# Nanobody design against a DUF4186 protein

The target is a DUF4186 domain-containing protein from Bacillota.

Target sequence: MPKKYMKDFENQQWDSSAIDGVILDLSNMEKVCTYEQIIDLYAYCLVHELSFHIQSLPAQLIKDKKLWNIPEEKRKEQAQRAQLELVFPIERSFSTWNDLKQSAFRSSFHLNKKLIAYARKKGMETLMAHALLLLEPRLFVPVLKNDGKQTPMKGHPVFVAQHATATCCRGCLEKWHHVPKERKLTAKEKQEVLMLQKEWIEKELERI

Starting nanobody, numbered sequentially: EVQLVESGGGLVQAGGSLRLSCVASGILFFDLTTAWYRQPPGNERDWVATITLDVDEYADSVKGRFTVSRDNAKNTLYLQMNSLEPEDTATYYCWDHLYDIWGQGTLVTVSS

Computed backbone of the complex, before any changes:
Amino acid sequence: MPKKYMKDFENQQWDSSAIDGVILDLSNMEKVCTYEQIIDLYAYCLVHELSFHIQSLPAQLIKDKKLWNIPEEKRKEQAQRAQLELVFPIERSFSTWNDLKQSAFRSSFHLNKKLIAYARKKGMETLMAHALLLLEPRLFVPVLKNDGKQTPMKGHPVFVAQHATATCCRGCLEKWHHVPKERKLTAKEKQEVLMLQKEWIEKELERI
Amino acid sequence: EVQLVESGGGLVQAGGSLRLSCVASGILFFDLTTAWYRQPPGNERDWVATITLDVDEYADSVKGRFTVSRDNAKNTLYLQMNSLEPEDTATYYCWDHLYDIWGQGTLVTVSS
Repeated sequence: MPKKYMKDFENQQWDSSAIDGVILDLSNMEKVCTYEQIIDLYAYCLVHELSFHIQSLPAQLIKDKKLWNIPEEKRKEQAQRAQLELVFPIERSFSTWNDLKQSAFRSSFHLNKKLIAYARKKGMETLMAHALLLLEPRLFVPVLKNDGKQTPMKGHPVFVAQHATATCCRGCLEKWHHVPKERKLTAKEKQEVLMLQKEWIEKELERI
Repeated sequence: EVQLVESGGGLVQAGGSLRLSCVASGILFFDLTTAWYRQPPGNERDWVATITLDVDEYADSVKGRFTVSRDNAKNTLYLQMNSLEPEDTATYYCWDHLYDIWGQGTLVTVSS
């Protein structure tokens, strides 16, 4: 197995062809870390098919505009609870693109000209970071009272992708992808959601 | 407790400008889908503008004249209204899609 290597966010520009993954260890980081920095690296790894694992969170993390002080004995546990692991190669268990194409409803979703321009300007890494941020309060929670209404029908490329890939609500996840309602998604299930949306957006961008 | 509070309404002459603000407490606007709606006197609420991250959308009646924006450091949503017309007279509401919560509204009156 190739060795995975990481120090902190400031180390270097990475050549994704030279490594197989990232093990992020922030236990000795002296600078304040933001949750957005972690998400950006996760999204980079998702797009470049690099495995990703957080070994330890930092002593200080900014999340939701708040500074969190994380005691040393909790940093590894809290990293695991974040469920931001990526595994490549991955054995896919969600419905395939060919299966989704059988639905007239799912096949009807497309990015309009404005959203195509937006997606090209932002790039897939930024779009996948957006996806994680948008999905965390919507899809990646165990229960929502208004399941089936939490994802807008348009607006952001990720929302359109969610409807096209049946990753728009917990009911759709259960029906199409066999993810039980009433529990949190696993890290693998989150990865499969994001990969399916990324692949759909990529197809939409190639058509134009 | 989650609350949305609008401000910045008032009386303005046609052709003028106003900037509405919506300050959130108990939630952060950053990754939310939030919108401005307006309710003309005696009428139903009409959609005005929506923003998700940095993607904005507008009703045809306000496109080119109104701009929605967000200041994440201040947790504040804005609606910049230019070239105001008497037909823009309404109570303007801030709304969040995820939590399905409304502000109290701020009255804009555009006189001819």

All structures and outcomes here are computed predictions, with nothing measured in a lab.

## Candidate 1

Q: What do Leu32Val in CDR1 and Asp54Glu in CDR2 do to the starting design?

A: They bring a predicted loss, with no reliable pose. In the parent, Leu32 only grazes target Arg138, while Asp54 hydrogen-bonds to target Tyr118 and forms a salt bridge with Lys122. Glutamate keeps the charge but may overreach these partners.

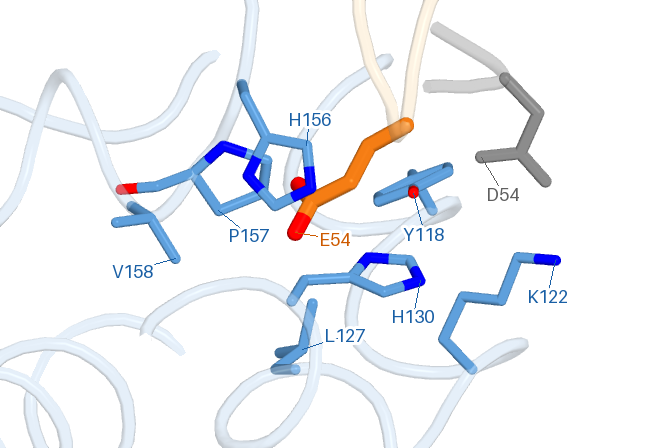
Asp54Glu overlaid on the parent's pose near target Tyr118 and Lys122, with the old side chain gray, the new orange and target residues blue. Throughout, dashed lines are the polar contacts of just the one model drawn; only those that persist from model to model count as bonds in the text.

## Candidate 2

Q: How do Leu32Tyr and the CDR2 mutation Asp56Thr fare?

A: This candidate is expected to be a weaker binder, and its placement is uncertain. Asp56 holds target Lys114 through a backbone hydrogen bond and a salt bridge. Threonine lacks the charge for that bridge, though tyrosine's bulk could also matter.

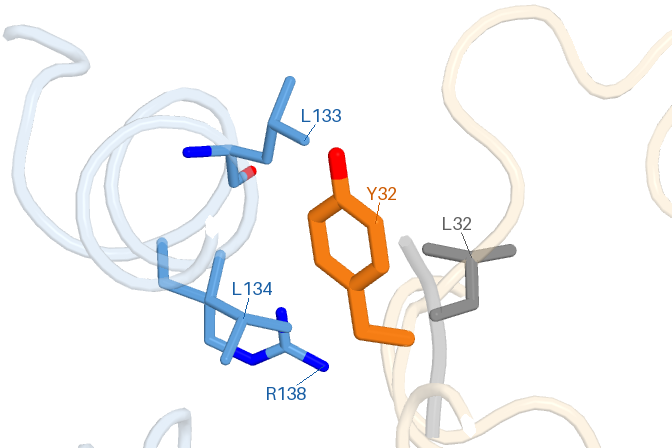
Leu32Tyr overlaid near target Leu133, Leu134 and Arg138.

## Candidate 3

Q: What follows from Thr52Asn and Val55Ile in CDR2, with Leu98Tyr in CDR3?

A: The trio is computed to be unfavorable, leaving no dependable pose. Thr52 sits against target Leu134, His156 and Phe159, Val55 against Tyr118, and Leu98 against Pro137. The more polar asparagine may suit that largely hydrophobic pocket poorly.

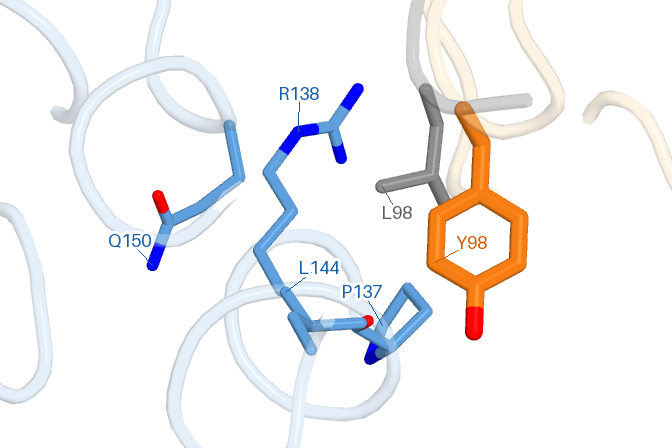
Leu98Tyr overlaid near target Pro137, Arg138 and Gln150.

## Candidate 4

Q: What about Thr52Val, Val55Gln and Leu98Val?

A: The result is inferior by the score, again without a trustworthy pose. Valine keeps threonine's shape but lacks its hydroxyl, glutamine puts a polar group by target Tyr118, and Val98 has less reach toward target Pro137. Any could contribute.

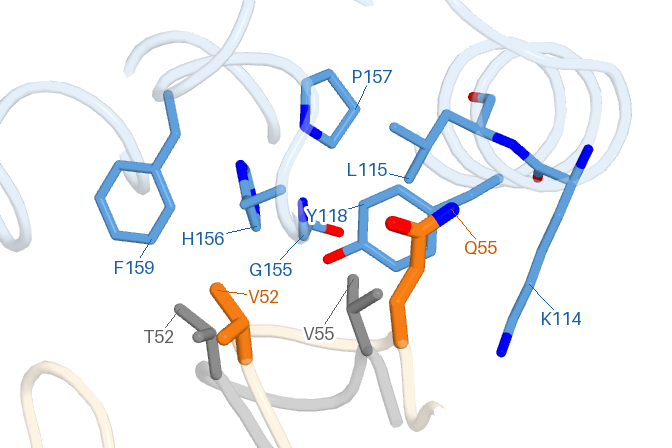
Thr52Val and Val55Gln overlaid near target Tyr118, His156 and Phe159.

## Candidate 5

Q: How does the nanobody respond to Leu28Tyr in CDR1 plus Thr52Tyr?

A: A loss is predicted, and docking is uncertain. The parent's Leu28 rests on target loop residues Asp64 and Lys65. Thr52 already touches target Leu134, His156 and Phe159, so a ring there may not fit.

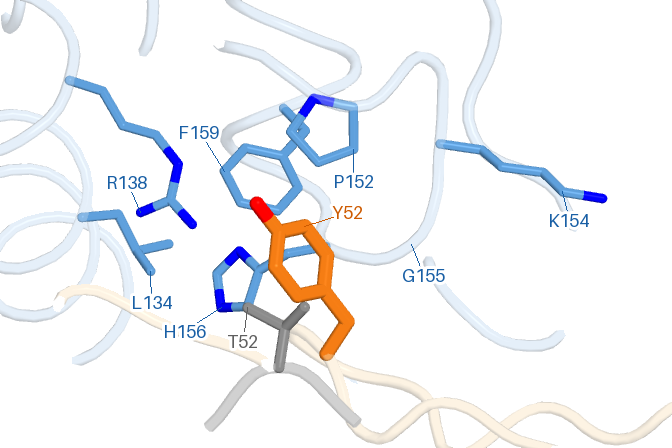
Thr52Tyr overlaid near target Leu134, His156 and Phe159.

## Candidate 6

Q: What happens with Thr33Trp in CDR1, and Leu53Trp and Asp54Pro in CDR2?

A: Weaker binding is expected, with no credible pose. Thr33 hydrogen-bonds to target Arg138 and touches Pro152, while Leu53 lies against target His130 and Leu134. Tryptophans may crowd both sites, and proline cannot supply Asp54's polar contacts.

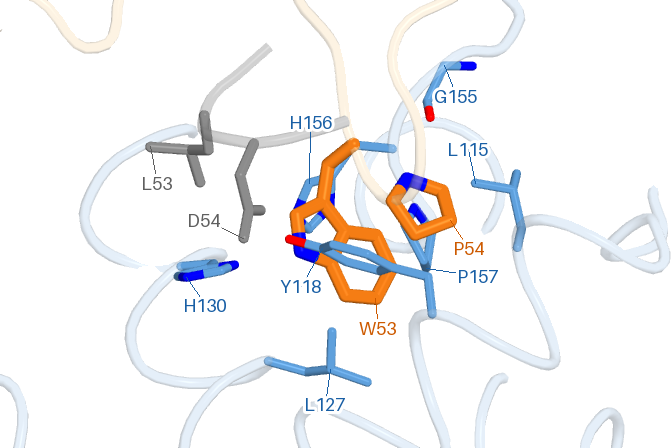
Leu53Trp and Asp54Pro overlaid near target Tyr118 and His130.

## Candidate 7

Q: Where do Thr52Ile, Asp54Gly and Asp56Arg lead?

A: They lead to a predicted loss and an unresolved pose. Both acids that pair with target Lys122 and Lys114 disappear, and arginine may repel the latter. Isoleucine's own effect cannot be separated.

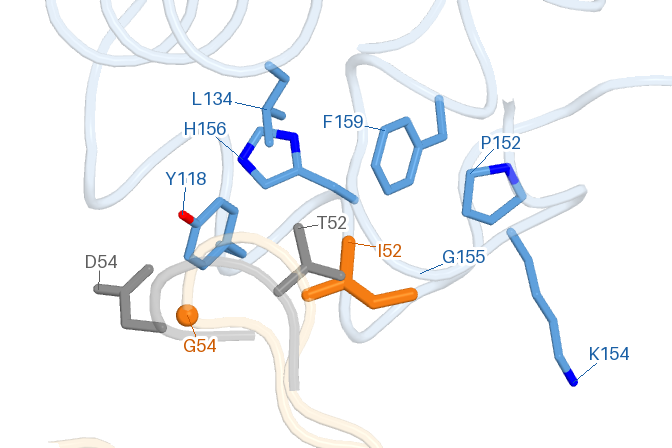
Thr52Ile and Asp54Gly overlaid near target Tyr118, Leu134 and Phe159.

## Candidate 8

Q: How do Phe30Arg in CDR1 and Val55Leu compare with the parent?

A: They give a predicted gain and are carried forward. Phe30 only brushes target Glu36 and Leu133, whereas Arg30 forms a salt bridge with target Asp64. Leu55 keeps valine's contact with target Tyr118 and also reaches His156.

Charge pairing and fuller packing may both help. They apparently outweigh the loss of Asp56's salt bridge and of packing by Thr33 and Asp54.

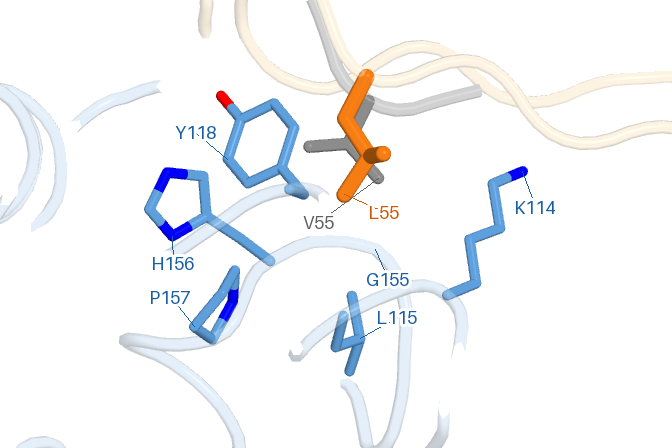
Val55Leu beside target Tyr118 and His156.

## Candidate 9

Q: On this new parent, what do Thr52Gln, Leu53Thr and Leu98Glu do?

A: They are computed to be strongly unfavorable, and no pose is convincing. All three add polarity where the parent packs closely: around target Leu134 for positions 52 and 53, and on target Pro137 and Arg138 for 98. Lost hydrophobic contact is a plausible cause.

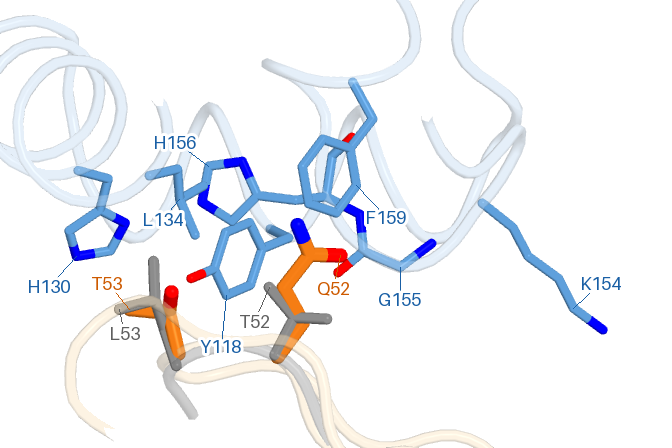
Thr52Gln and Leu53Thr overlaid near target His130, Leu134 and Phe159.

## Candidate 10

Q: What is the effect of Leu28Phe, Asp56Glu and the CDR3 mutation Tyr99Thr?

A: The candidate is superior by the score and becomes the parent. Phe28 still rests on target Asp64 and Lys65, and Glu56 keeps the backbone bond to target Lys114. Thr99 gives up tyrosine's faint touch on target Asn146.

These contacts hardly explain the gain. Elsewhere, Thr33 regains target Pro152 and Asp31 regains a backbone bond to target Arg138, although Asp31 also nears the like-charged Asp64.

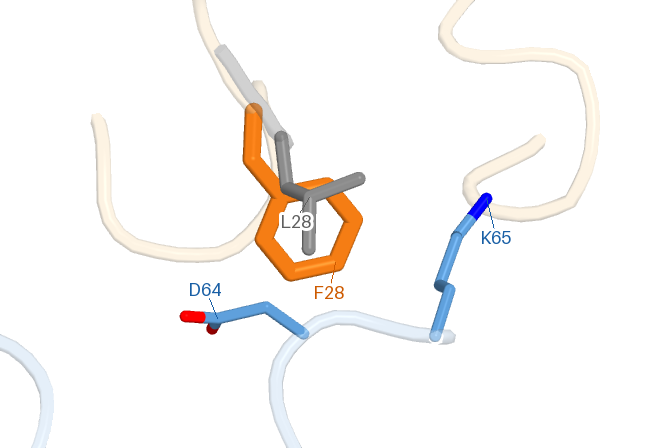
Leu28Phe beside target Asp64 and Lys65.

## Candidate 11

Q: What comes of His97Tyr, Leu98Lys and Asp100Asn, all in CDR3?

A: A large loss is predicted, and the pose shifts. His97 lies on target Gln150, Thr151 and Pro152; Tyr97 keeps Pro152 and reaches Leu134, Arg138 and Phe159. Lys98 retains only target Pro137 from leucine's contacts, and Asn100 newly touches target Arg138.

Meanwhile, Asp31 loses target Leu133 and Arg138. The new CDR3 contacts seem to come at CDR1's expense.

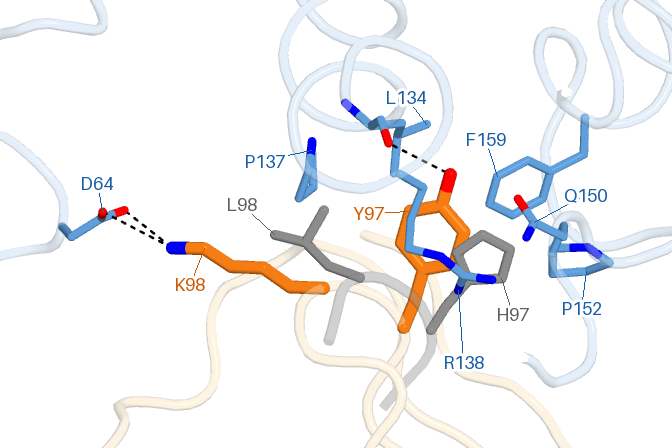
His97Tyr and Leu98Lys near target Pro137, Arg138 and Phe159, with the parent overlaid on the new pose.

## Candidate 12

Q: How do Leu32Gln and Asp54Phe perform?

A: This is expected to be a much weaker binder, with no reliable placement. Phenylalanine can replace neither Asp54's hydrogen bond to target Tyr118 nor its bridge to Lys122. Leu32 has little target contact but might support its own loop.

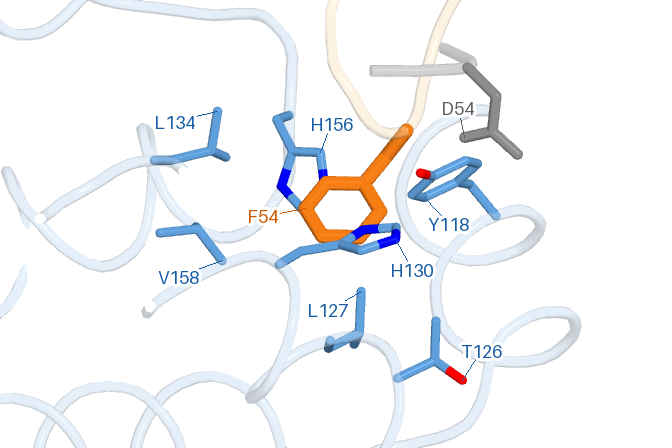
Asp54Phe overlaid near target Tyr118 and His130.

## Candidate 13

Q: What do Asp31Glu in CDR1 and Glu57Asp in CDR2 change?

A: The pair is computed to be favorable, so both mutations are kept. Glu31 preserves the contacts with target Leu133 and Arg138 and adds Pro137, though it stays near the like-charged Asp64. Glu57 only skims target Lys114 and Gly155, but Asp57 forms a salt bridge with Lys114. Side-chain length may be tuning the fit at both sites.

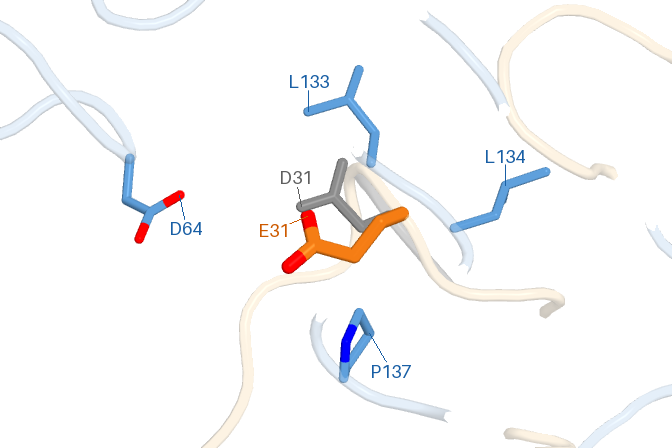
Asp31Glu beside target Asp64, Leu133 and Pro137.

## Candidate 14

Q: What results from Phe28Thr and Thr33Asn?

A: The candidate is inferior by the score. Position 28 moves from target Asp64 to Lys65, and position 33 from target Pro152 to Phe159. Glu31 loses target Pro137 and its backbone bond to Arg138, which new contacts from Trp47 and His97 apparently do not offset.

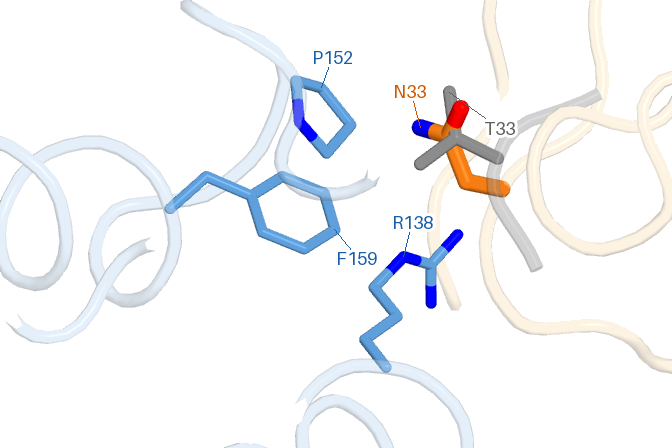
Thr33Asn beside target Arg138, Pro152 and Phe159.

## Candidate 15

Q: And if Thr33Asn is paired with His97Tyr?

A: The predicted loss is large, with a shifted pose. Asn33 again trades target Pro152 for Phe159. Tyr97 extends beyond target Pro152 to Arg138 and Phe159, and hydrogen-bonds to Leu134's backbone. In CDR1, Phe28 loses target Asp64, and Arg30 loses a salt bridge that the parent makes with target Glu36.

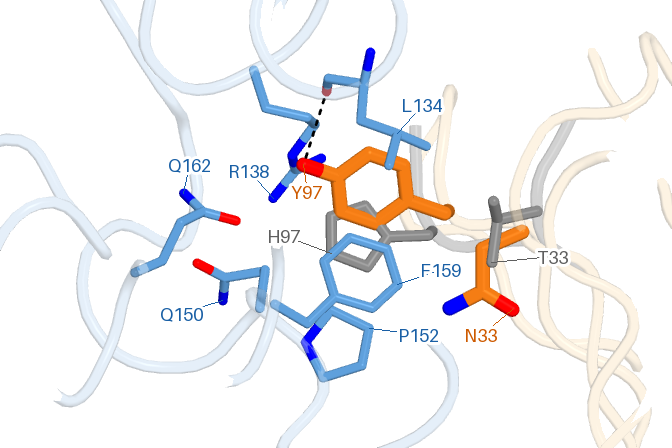
His97Tyr and Thr33Asn near target Leu134, Pro152 and Phe159, with the parent overlaid on the new pose.

## Candidate 16

Q: How does His97Tyr fare with only Asp100Asn?

A: Much weaker binding is expected, and the pose moves again. Tyr97 leaves target Pro152 for Arg138 and Phe159. Asn100 hydrogen-bonds to target Gln150, where aspartate has no steady partner, but Glu31 loses target Leu133 and Pro137. Tyr97 is common to all three shifted poses, suggesting that its larger ring displaces the nanobody.

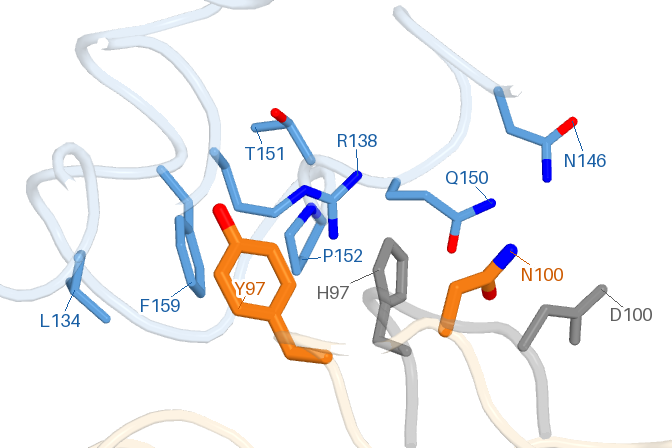
His97Tyr and Asp100Asn beside target Arg138, Gln150 and Phe159.

## Candidate 17

Q: What do Glu56Thr and Leu98Lys do together?

A: They are far inferior by the score, leaving the pose in doubt. Glu56 bonds to target Lys114 through the backbone, so the contacts do not explain threonine's role. Leu98 packs against target Pro137 and Gln150, with a backbone bond to Asn146. Lysine there may be disfavored by nearby target Arg138.

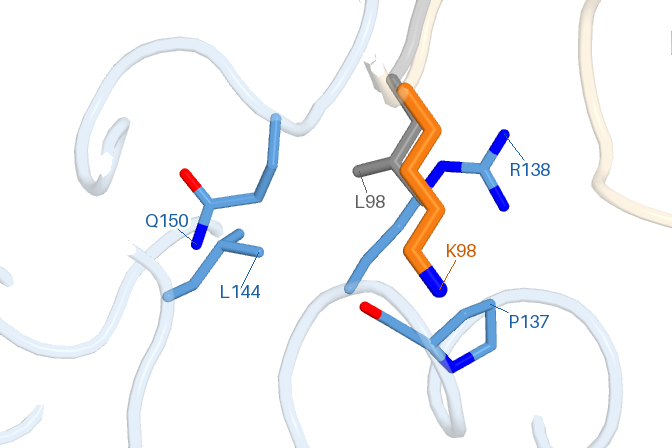
Leu98Lys overlaid near target Pro137, Arg138 and Gln150.

## Candidate 18

Q: What is the outcome of Glu31Asp with Leu53Arg?

A: A large predicted loss follows, without a dependable pose. Shortening Glu31 may forfeit target Pro137, but earlier parents dock with Asp31. Arg53 is the likelier cause, since it puts a charge where leucine packs against target His130 and Leu134.

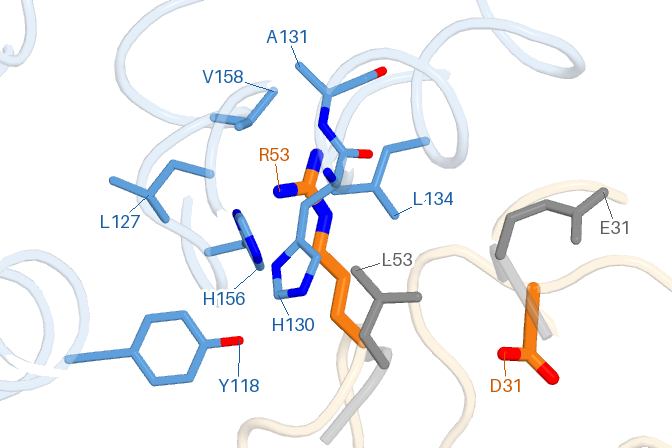
Glu31Asp and Leu53Arg overlaid near target His130 and Leu134.

## What the predictions favor

Candidate 13 is the overall best, far superior to the start by the score and with a confidently modelled interface. It carries Leu28Phe, Phe30Arg, Asp31Glu, Val55Leu, Asp56Glu, Glu57Asp and Tyr99Thr.

Final sequence: EVQLVESGGGLVQAGGSLRLSCVASGIFFRELTTAWYRQPPGNERDWVATITLDLEDYADSVKGRFTVSRDNAKNTLYLQMNSLEPEDTATYYCWDHLTDIWGQGTLVTVSS

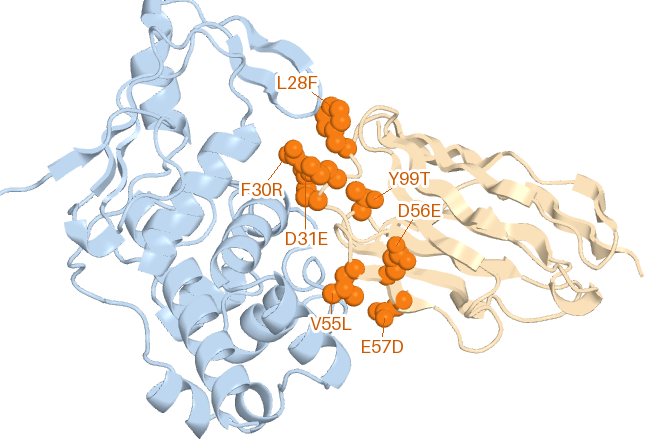
The final complex, with the target pale blue, the nanobody pale orange and side chains that differ from the start as orange spheres.

Every candidate combines mutations, so preferences at single positions are inferences. In CDR2, the predictions favor a small Thr52 against target Leu134, His156 and Phe159, flanked by hydrophobic Leu53 on target His130 and Leu134 and Leu55 on target Tyr118 and His156. Short acids at 54 and 57 pair with target Lys122 and Lys114, and Asp54 also hydrogen-bonds to target Tyr118.

In CDR1, they favor Phe28 on target Asp64, positive Arg30 bridging target Glu36 and Asp64, and a Glu31 long enough to reach target Pro137. Thr33 and the nanobody's CDR3 residue His97 rest on target Pro152, while Leu98 covers target Pro137 and Gln150.

The predictions discourage tyrosine at 97, bulky or charged replacements at 52, 53 and 98, and giving up Asp54. Extra contacts appear unhelpful when they pull CDR1 off the target.